The starting design is a nanobody set against the biotin carboxyl carrier protein subunit of acetyl-CoA carboxylase from Pseudomonadota.

Target: TSTPLLGADSGVLVALEVAEGERVRAGQRVAILEAMKMEFEVKAPGGGIVRRLAASLGEPLEEGATLLFLEPTEDD

Starting design: EVQLVESGGGLVQAGGSLRLSCAASGFLSDKIVTYWYRQAPGKEREWVAAITRGGSTAYADSVKGRFTISRDNSKNTVYLQMNSLKPEDTAVYYCNVLEFRPGRPSESYWGQGTQVTVSS

A model of the two together, with the target as the first chain:
């Protein structure tokens, strides 16, 4: 089951550094959000496979919007 | 340092209810998302539910309509109300906090888990 990676605030997706199907490791940067003139780097909380991108570059996002879906794996 | 402690697990009959708690200690910013995951023996960890500090929620399809995630900001605690429990819900339940930090990478914190066992 894939986990939605949610944004914690409204803002704009200014970088998306992963593609669907890509394997990511814990701590790998996957996105950058801009909110209130500050940048927030979003790292994968654990290793997994990107199953779906749910937001587009430049898209204004509401608080709690899904950025992507990540299927966790058991590797570190 | 931030610590998360889950509680509220136990043994319950099918059809019953439990309420799990995830209590955070230490400093966390307002820009957090709290997730519940579960892992049954021999299976991969799966996501169950999520809530933002602002109250937006999401649920896995397998628990929609049965589980409710909520938060009490005065206690820095997130709850998972689990109703209509099934044996398939048997697992260790973990909370996870993803903290968004301005000008810094996000940080992830995990609790040690609480066992839920649902008997048939």

Residues are numbered sequentially along each chain, not by an antibody scheme. CDR1 and the nearby framework lie along target T3 to D9, CDR2 hydrogen-bonds to target E63, and CDR3 follows the target from M38 to P45, pairing backbones with its strand at E39 and E41. All structures are computed, and each change in binding reflects a model's rating of the interface rather than a measurement.

Each step edits the best design so far and is compared with it. Residues are the binder's unless assigned to the target.

## Step 1: F100→G/R104→G

In CDR3, F100 rests against target G7, A8, L33, F40 and V42, while R104 grazes target E39 and E41. This variant is predicted to bind more weakly. G100 holds no steady contact, and S106 loses its hydrogen bonds. Removing the ring probably uncovers a hydrophobic patch, though both glycines may also loosen the loop.

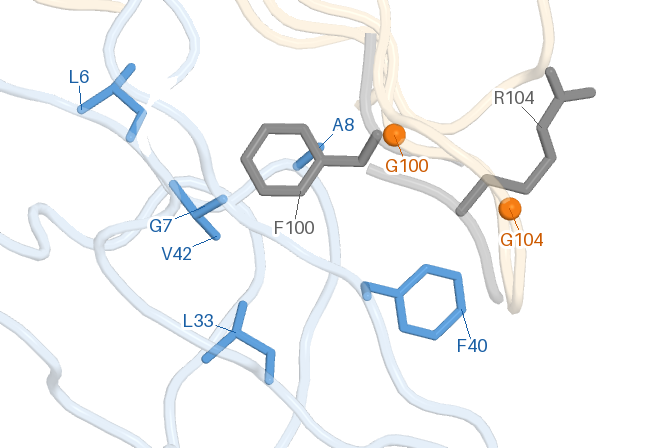
F100→G/R104→G near target L33, F40 and V42, with old side chains gray, new ones orange and target residues blue. Each close-up shows one of several predicted models, with close polar atoms joined by dashes; the discussion ignores those that don't recur across predictions.

## Step 2: S56→V/P102→R

S56 in CDR2 hydrogen-bonds to target E63, and P102 in CDR3 lies on target M38 and F40. The modelled binder is about as tight as before, and neither edit is kept. V56 trades the hydrogen bond for packing against target E63 and G64, while R102 retains only target M38. Gains and losses may cancel.

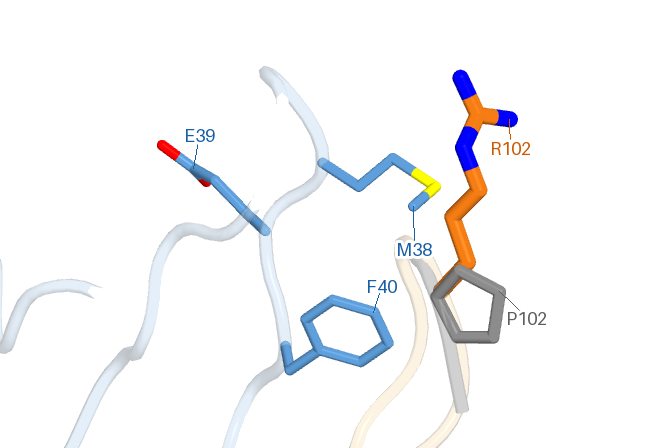
P102→R beside target M38, E39 and F40.

## Step 3: V33→F/Y35→T

In CDR1, V33 meets target L6 and A8, while Y35 contacts target T3 and hydrogen-bonds to the target backbone at P4 and L6. The pair is predicted to reduce affinity sharply. No reliable placement emerges, so crowding by F33 and lost reach at T35 are only possibilities.

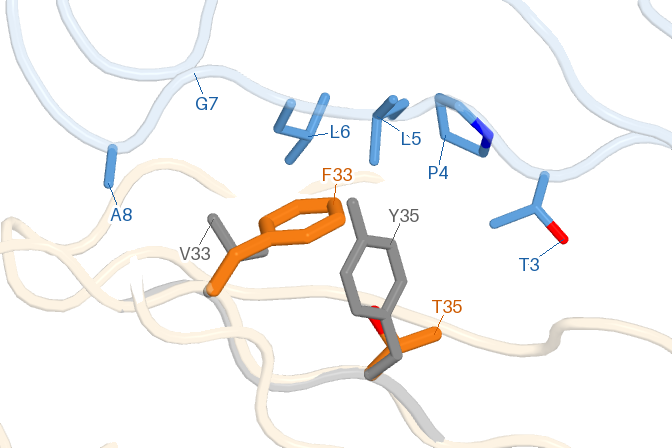
V33→F/Y35→T, laid onto the earlier design's pose, near target T3 to A8.

## Step 4: G54→P

G54 in CDR2 hydrogen-bonds through its backbone to target E63. Predicted binding is weaker. P54 still touches that glutamate, but proline has no amide hydrogen to donate, which probably explains the loss.

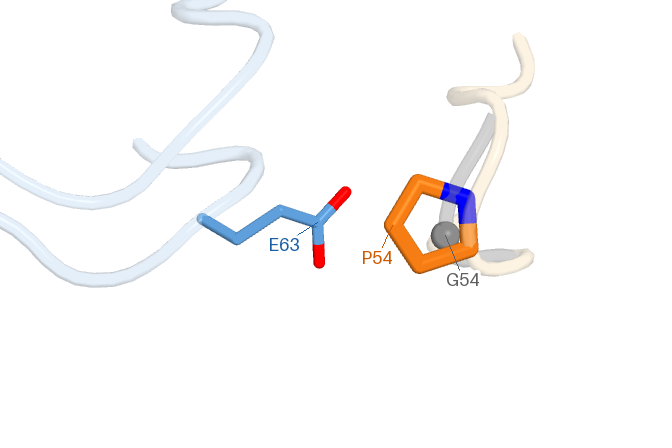
G54→P next to target E63.

## Step 5: S56→T

S56 offers its hydroxyl to target E63. The edit yields a tighter predicted binder, which becomes the best design so far. T56 keeps the hydrogen bond and adds contact with target G64. Threonine seems to combine serine's bonding with the packing that valine supplied.

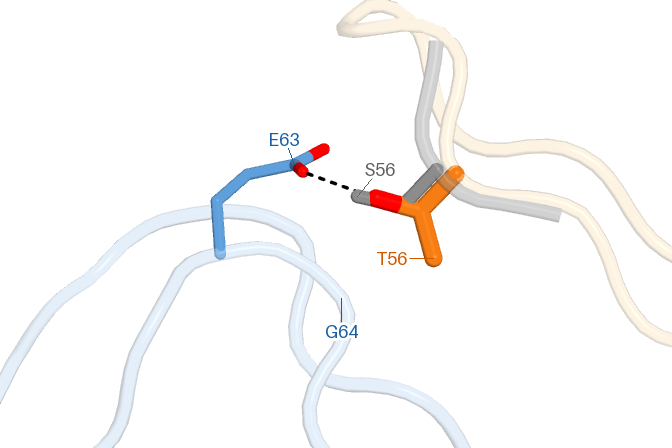
S56→T with target E63 and G64.

## Step 6: V33→A

V33 sits against target L6 and A8. Alanine here is predicted to lower affinity. It only brushes target A8, so the shorter side chain likely leaves a gap.

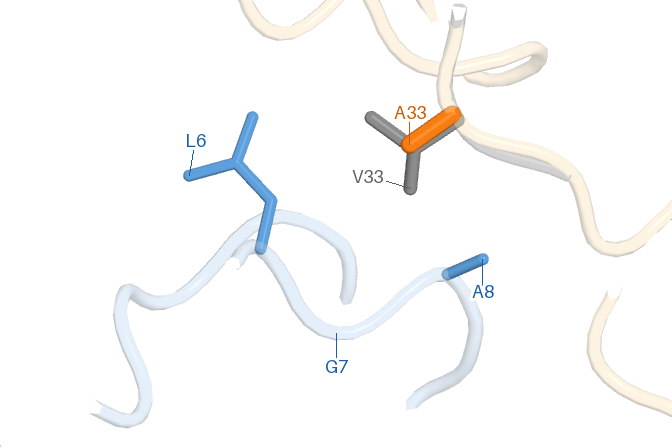
V33→A facing target L6, G7 and A8.

## Step 7: V33→I/P102→R

V33 contacts target L6 and A8, and P102 target M38 and F40. This binder is expected to bind more weakly. Both new residues keep the same partners, so the contacts do not explain the drop. R102 appeared earlier in a neutral pair, which casts suspicion on I33 without isolating it.

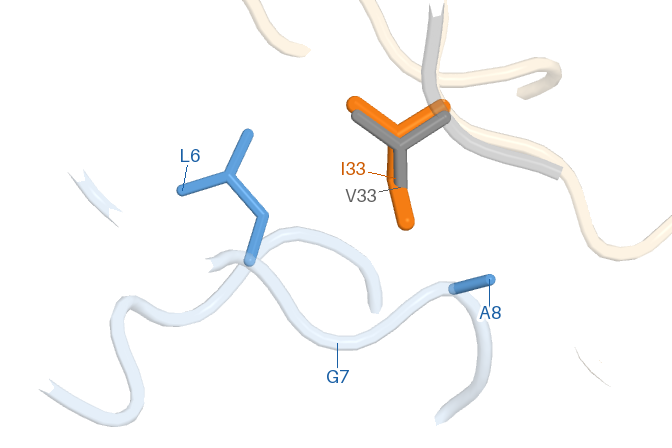
V33→I facing target L6, G7 and A8.

## Step 8: K31→M/R104→S

K31 in CDR1 forms a salt bridge with target D9, while R104 lies at the fringe of target E39 and E41. The result is a far looser predicted binder, whose position on the target is uncertain. Losing the salt bridge is a plausible cause, but both edits remove positive charge near acidic target residues.

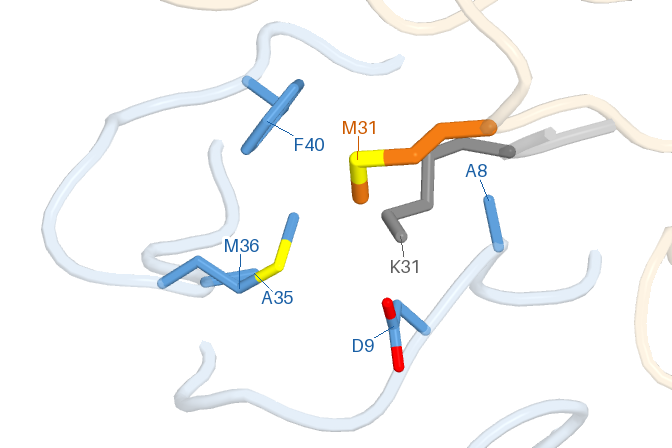
K31→M near target D9 and F40.

## Step 9: F100→W/R104→K

F100 covers the patch around target L33, F40 and V42, and R104 skims target E39 and E41. The pair is predicted to enhance affinity, and both edits are carried forward. W100 keeps phenylalanine's partners and also reaches target D9, while K104 stays peripheral and positive. The larger ring probably covers the patch better, although neither edit is tried alone.

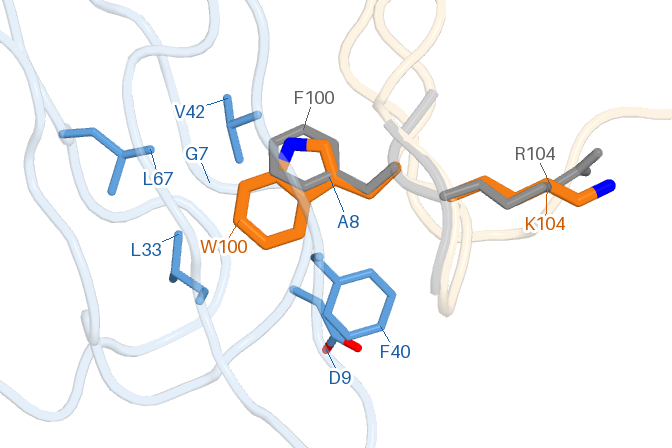
F100→W/R104→K near target D9, L33, F40 and V42.

## Step 10: Y35→L/L98→I

Y35 hydrogen-bonds to the target backbone at P4 and L6, and L98 in CDR3 leans on target P45. Computed binding is much weaker. I98 preserves its contact, but L35 loses the hydrogen bonds and scarcely reaches target T3. That points toward position 35, where leucine offers neither a ring nor a donor.

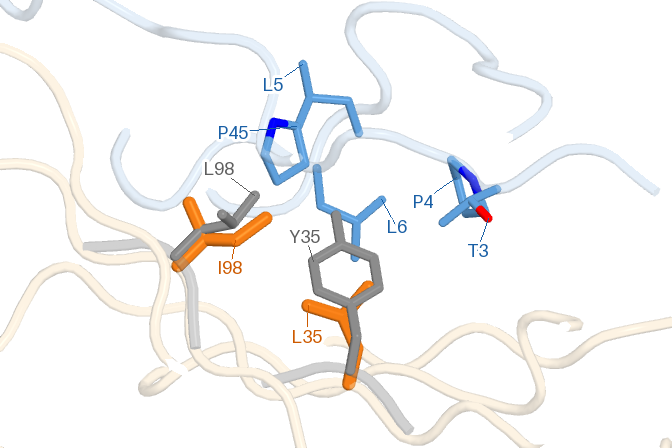
Y35→L/L98→I with target T3 to L6 and P45.

## Step 11: V33→I/N96→G

V33 lies against target L6 and A8, while N96 in CDR3 just reaches target P45. The modelled binder is looser. I33 adds target G7, and G96 has no lasting contact. Isoleucine may fit poorly despite touching more, or glycine may weaken the base of CDR3.

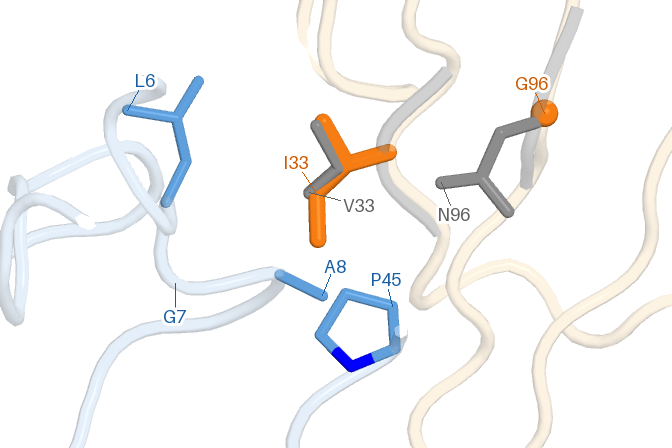
V33→I/N96→G with target L6, G7, A8 and P45.

## Step 12: L98→Y/R101→K

L98 contacts target P45, and its CDR3 neighbour R101 grazes target E39 and F40. The pair is predicted to leave affinity about unchanged and is not kept. Y98 adds target L5 and V42 and a hydrogen bond to the backbone of target K43, while K101 remains marginal. The contacts do not show why this brings no gain.

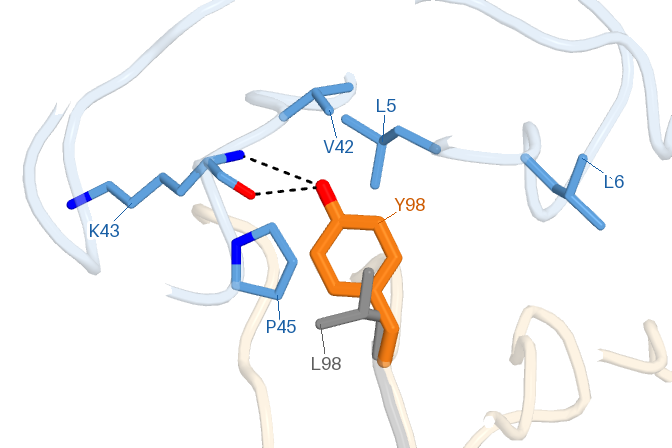
L98→Y among target L5, V42, K43 and P45.

## Step 13: I32→W/W100→Q

I32 in CDR1 brushes target A8, while W100 spans the hydrophobic patch. This variant is expected to bind more weakly. W32 remains marginal. Q100 hydrogen-bonds to the target backbone at L6 and A8 but loses target L33 and D9, and G54 loses its bond to target E63. New polar bonds apparently do not replace the aromatic surface, though W32 may share responsibility.

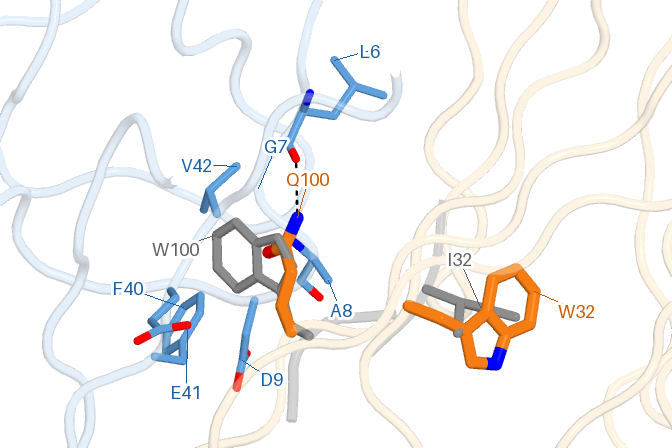
I32→W/W100→Q near target L6, A8, F40 and V42.

## Step 14: A58→L/P102→L

A58 in CDR2 lightly touches target P4, and P102 rests on target M38 and F40. The result is a looser predicted binder. L58 gains packing with target P4 and L6, but T52 loses target L6. L102 loses target F40, and G103 its backbone bond to target E39. L58 may displace T52, or proline may help shape CDR3 for strand pairing.

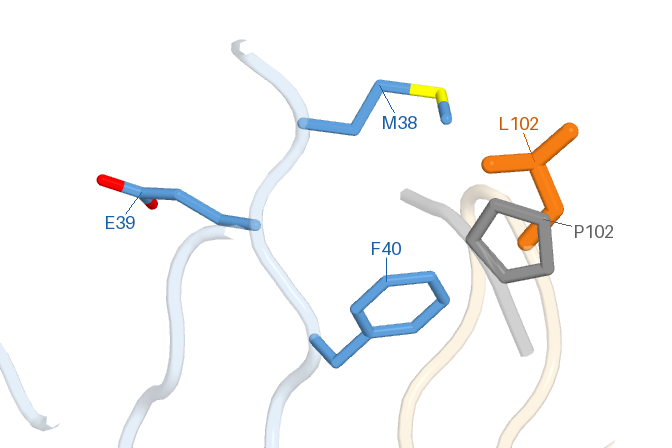
P102→L beside target M38, E39 and F40.

## Step 15: Y35→W/R53→G

Y35 contacts target T3 and bonds to the target backbone at P4 and L6, while R53 in CDR2 grazes target E63. The pair is predicted to raise affinity, and both edits are kept. W35 gives up the bond to target L6, retains the one to target P4 and adds packing with target L5 and P45. Y37 and S108 gain hydrogen bonds to target T3 and P45 respectively. G53 stays marginal, so the indole bridging two target segments is the likelier cause, though it is not isolated.

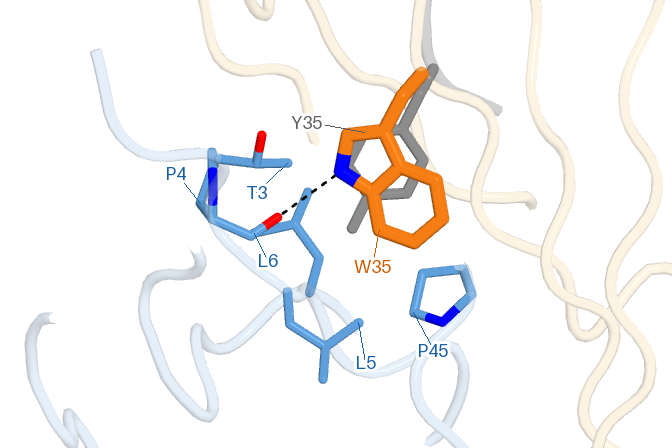
Y35→W with target T3, P4, L5 and P45.

## Step 16: T52→Y/S106→W

T52 in CDR2 touches target L6 and hydrogen-bonds to target E63. S106 in CDR3 bonds to the target backbone at E41 and K43. Predicted binding is far weaker, and the model cannot settle on a bound arrangement. Either bulky ring might obstruct the close approach that a small hydroxyl residue allows.

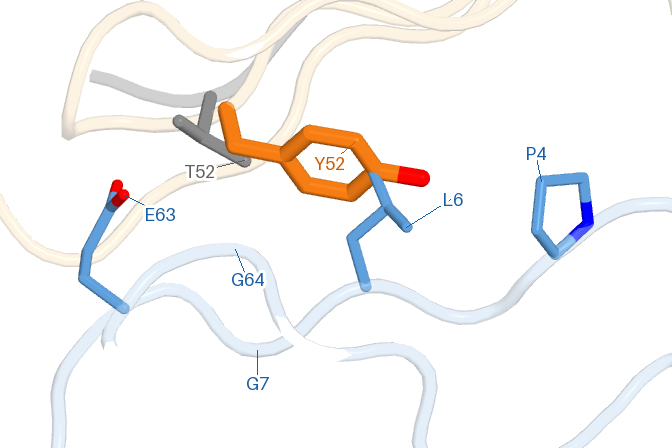
T52→Y, laid onto the earlier design's pose, near target L6, E63 and G64.

## Step 17: S108→Y

S108 in CDR3 lies against target P45 and hydrogen-bonds to its backbone. The modelled binder is much looser. Y108 still touches that proline but bonds to the backbone of target K43 instead. Meanwhile L98 loses target P45, K31 loses target F40, and Y37 loses its bond to target T3. The ring probably shifts the wider interface.

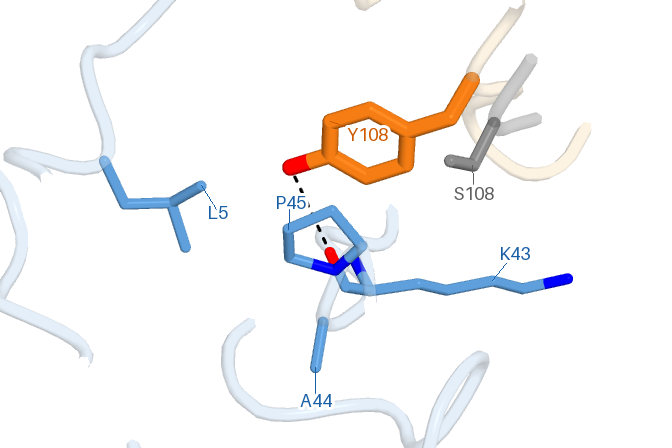
S108→Y beside target K43, A44 and P45.

## What the predictions favor

The best design overall comes from step 15 and carries Y35→W/R53→G/S56→T/F100→W/R104→K. It has a confidently modelled interface and is predicted to bind far more strongly than the start.

Final design: EVQLVESGGGLVQAGGSLRLSCAASGFLSDKIVTWWYRQAPGKEREWVAAITGGGTTAYADSVKGRFTISRDNSKNTVYLQMNSLKPEDTAVYYCNVLEWRPGKPSESYWGQGTQVTVSS

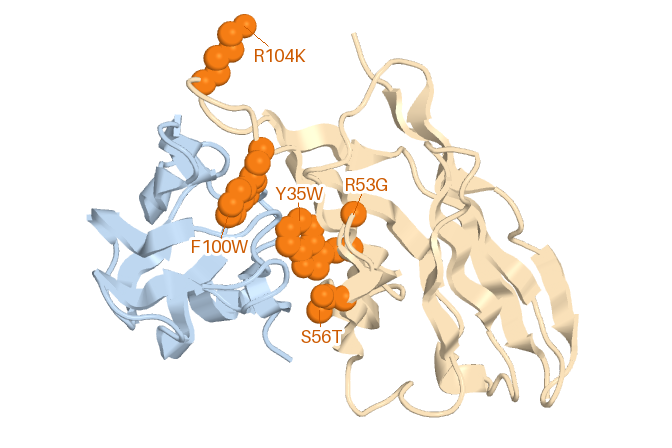
The final complex, with the target pale blue, the binder pale orange and side chains that differ from the start as orange spheres.

The predictions favor large aromatics at two positions: W100 over target L33, F40 and V42, and W35 between target L5 and P45, donating a hydrogen bond to the backbone of target P4. Between them, valine appears to be the best size tried at 33.

Around that core, they favor K31 opposite target D9, and hydrogen-bond donors around target E63: the hydroxyls of T52 and T56 and the backbone amide of G54. CDR3 does best when it keeps its strand pairing with target E39 and E41, with small serines at 106 and 108.

They disfavor proline at 54 and tyrosine at 108 and, on the evidence of paired edits, non-aromatic residues at 35 or 100, loss of charge at 31, and bulky rings at 52 or 106. Added contacts alone do not ensure better predicted binding, especially when existing hydrogen bonds are lost.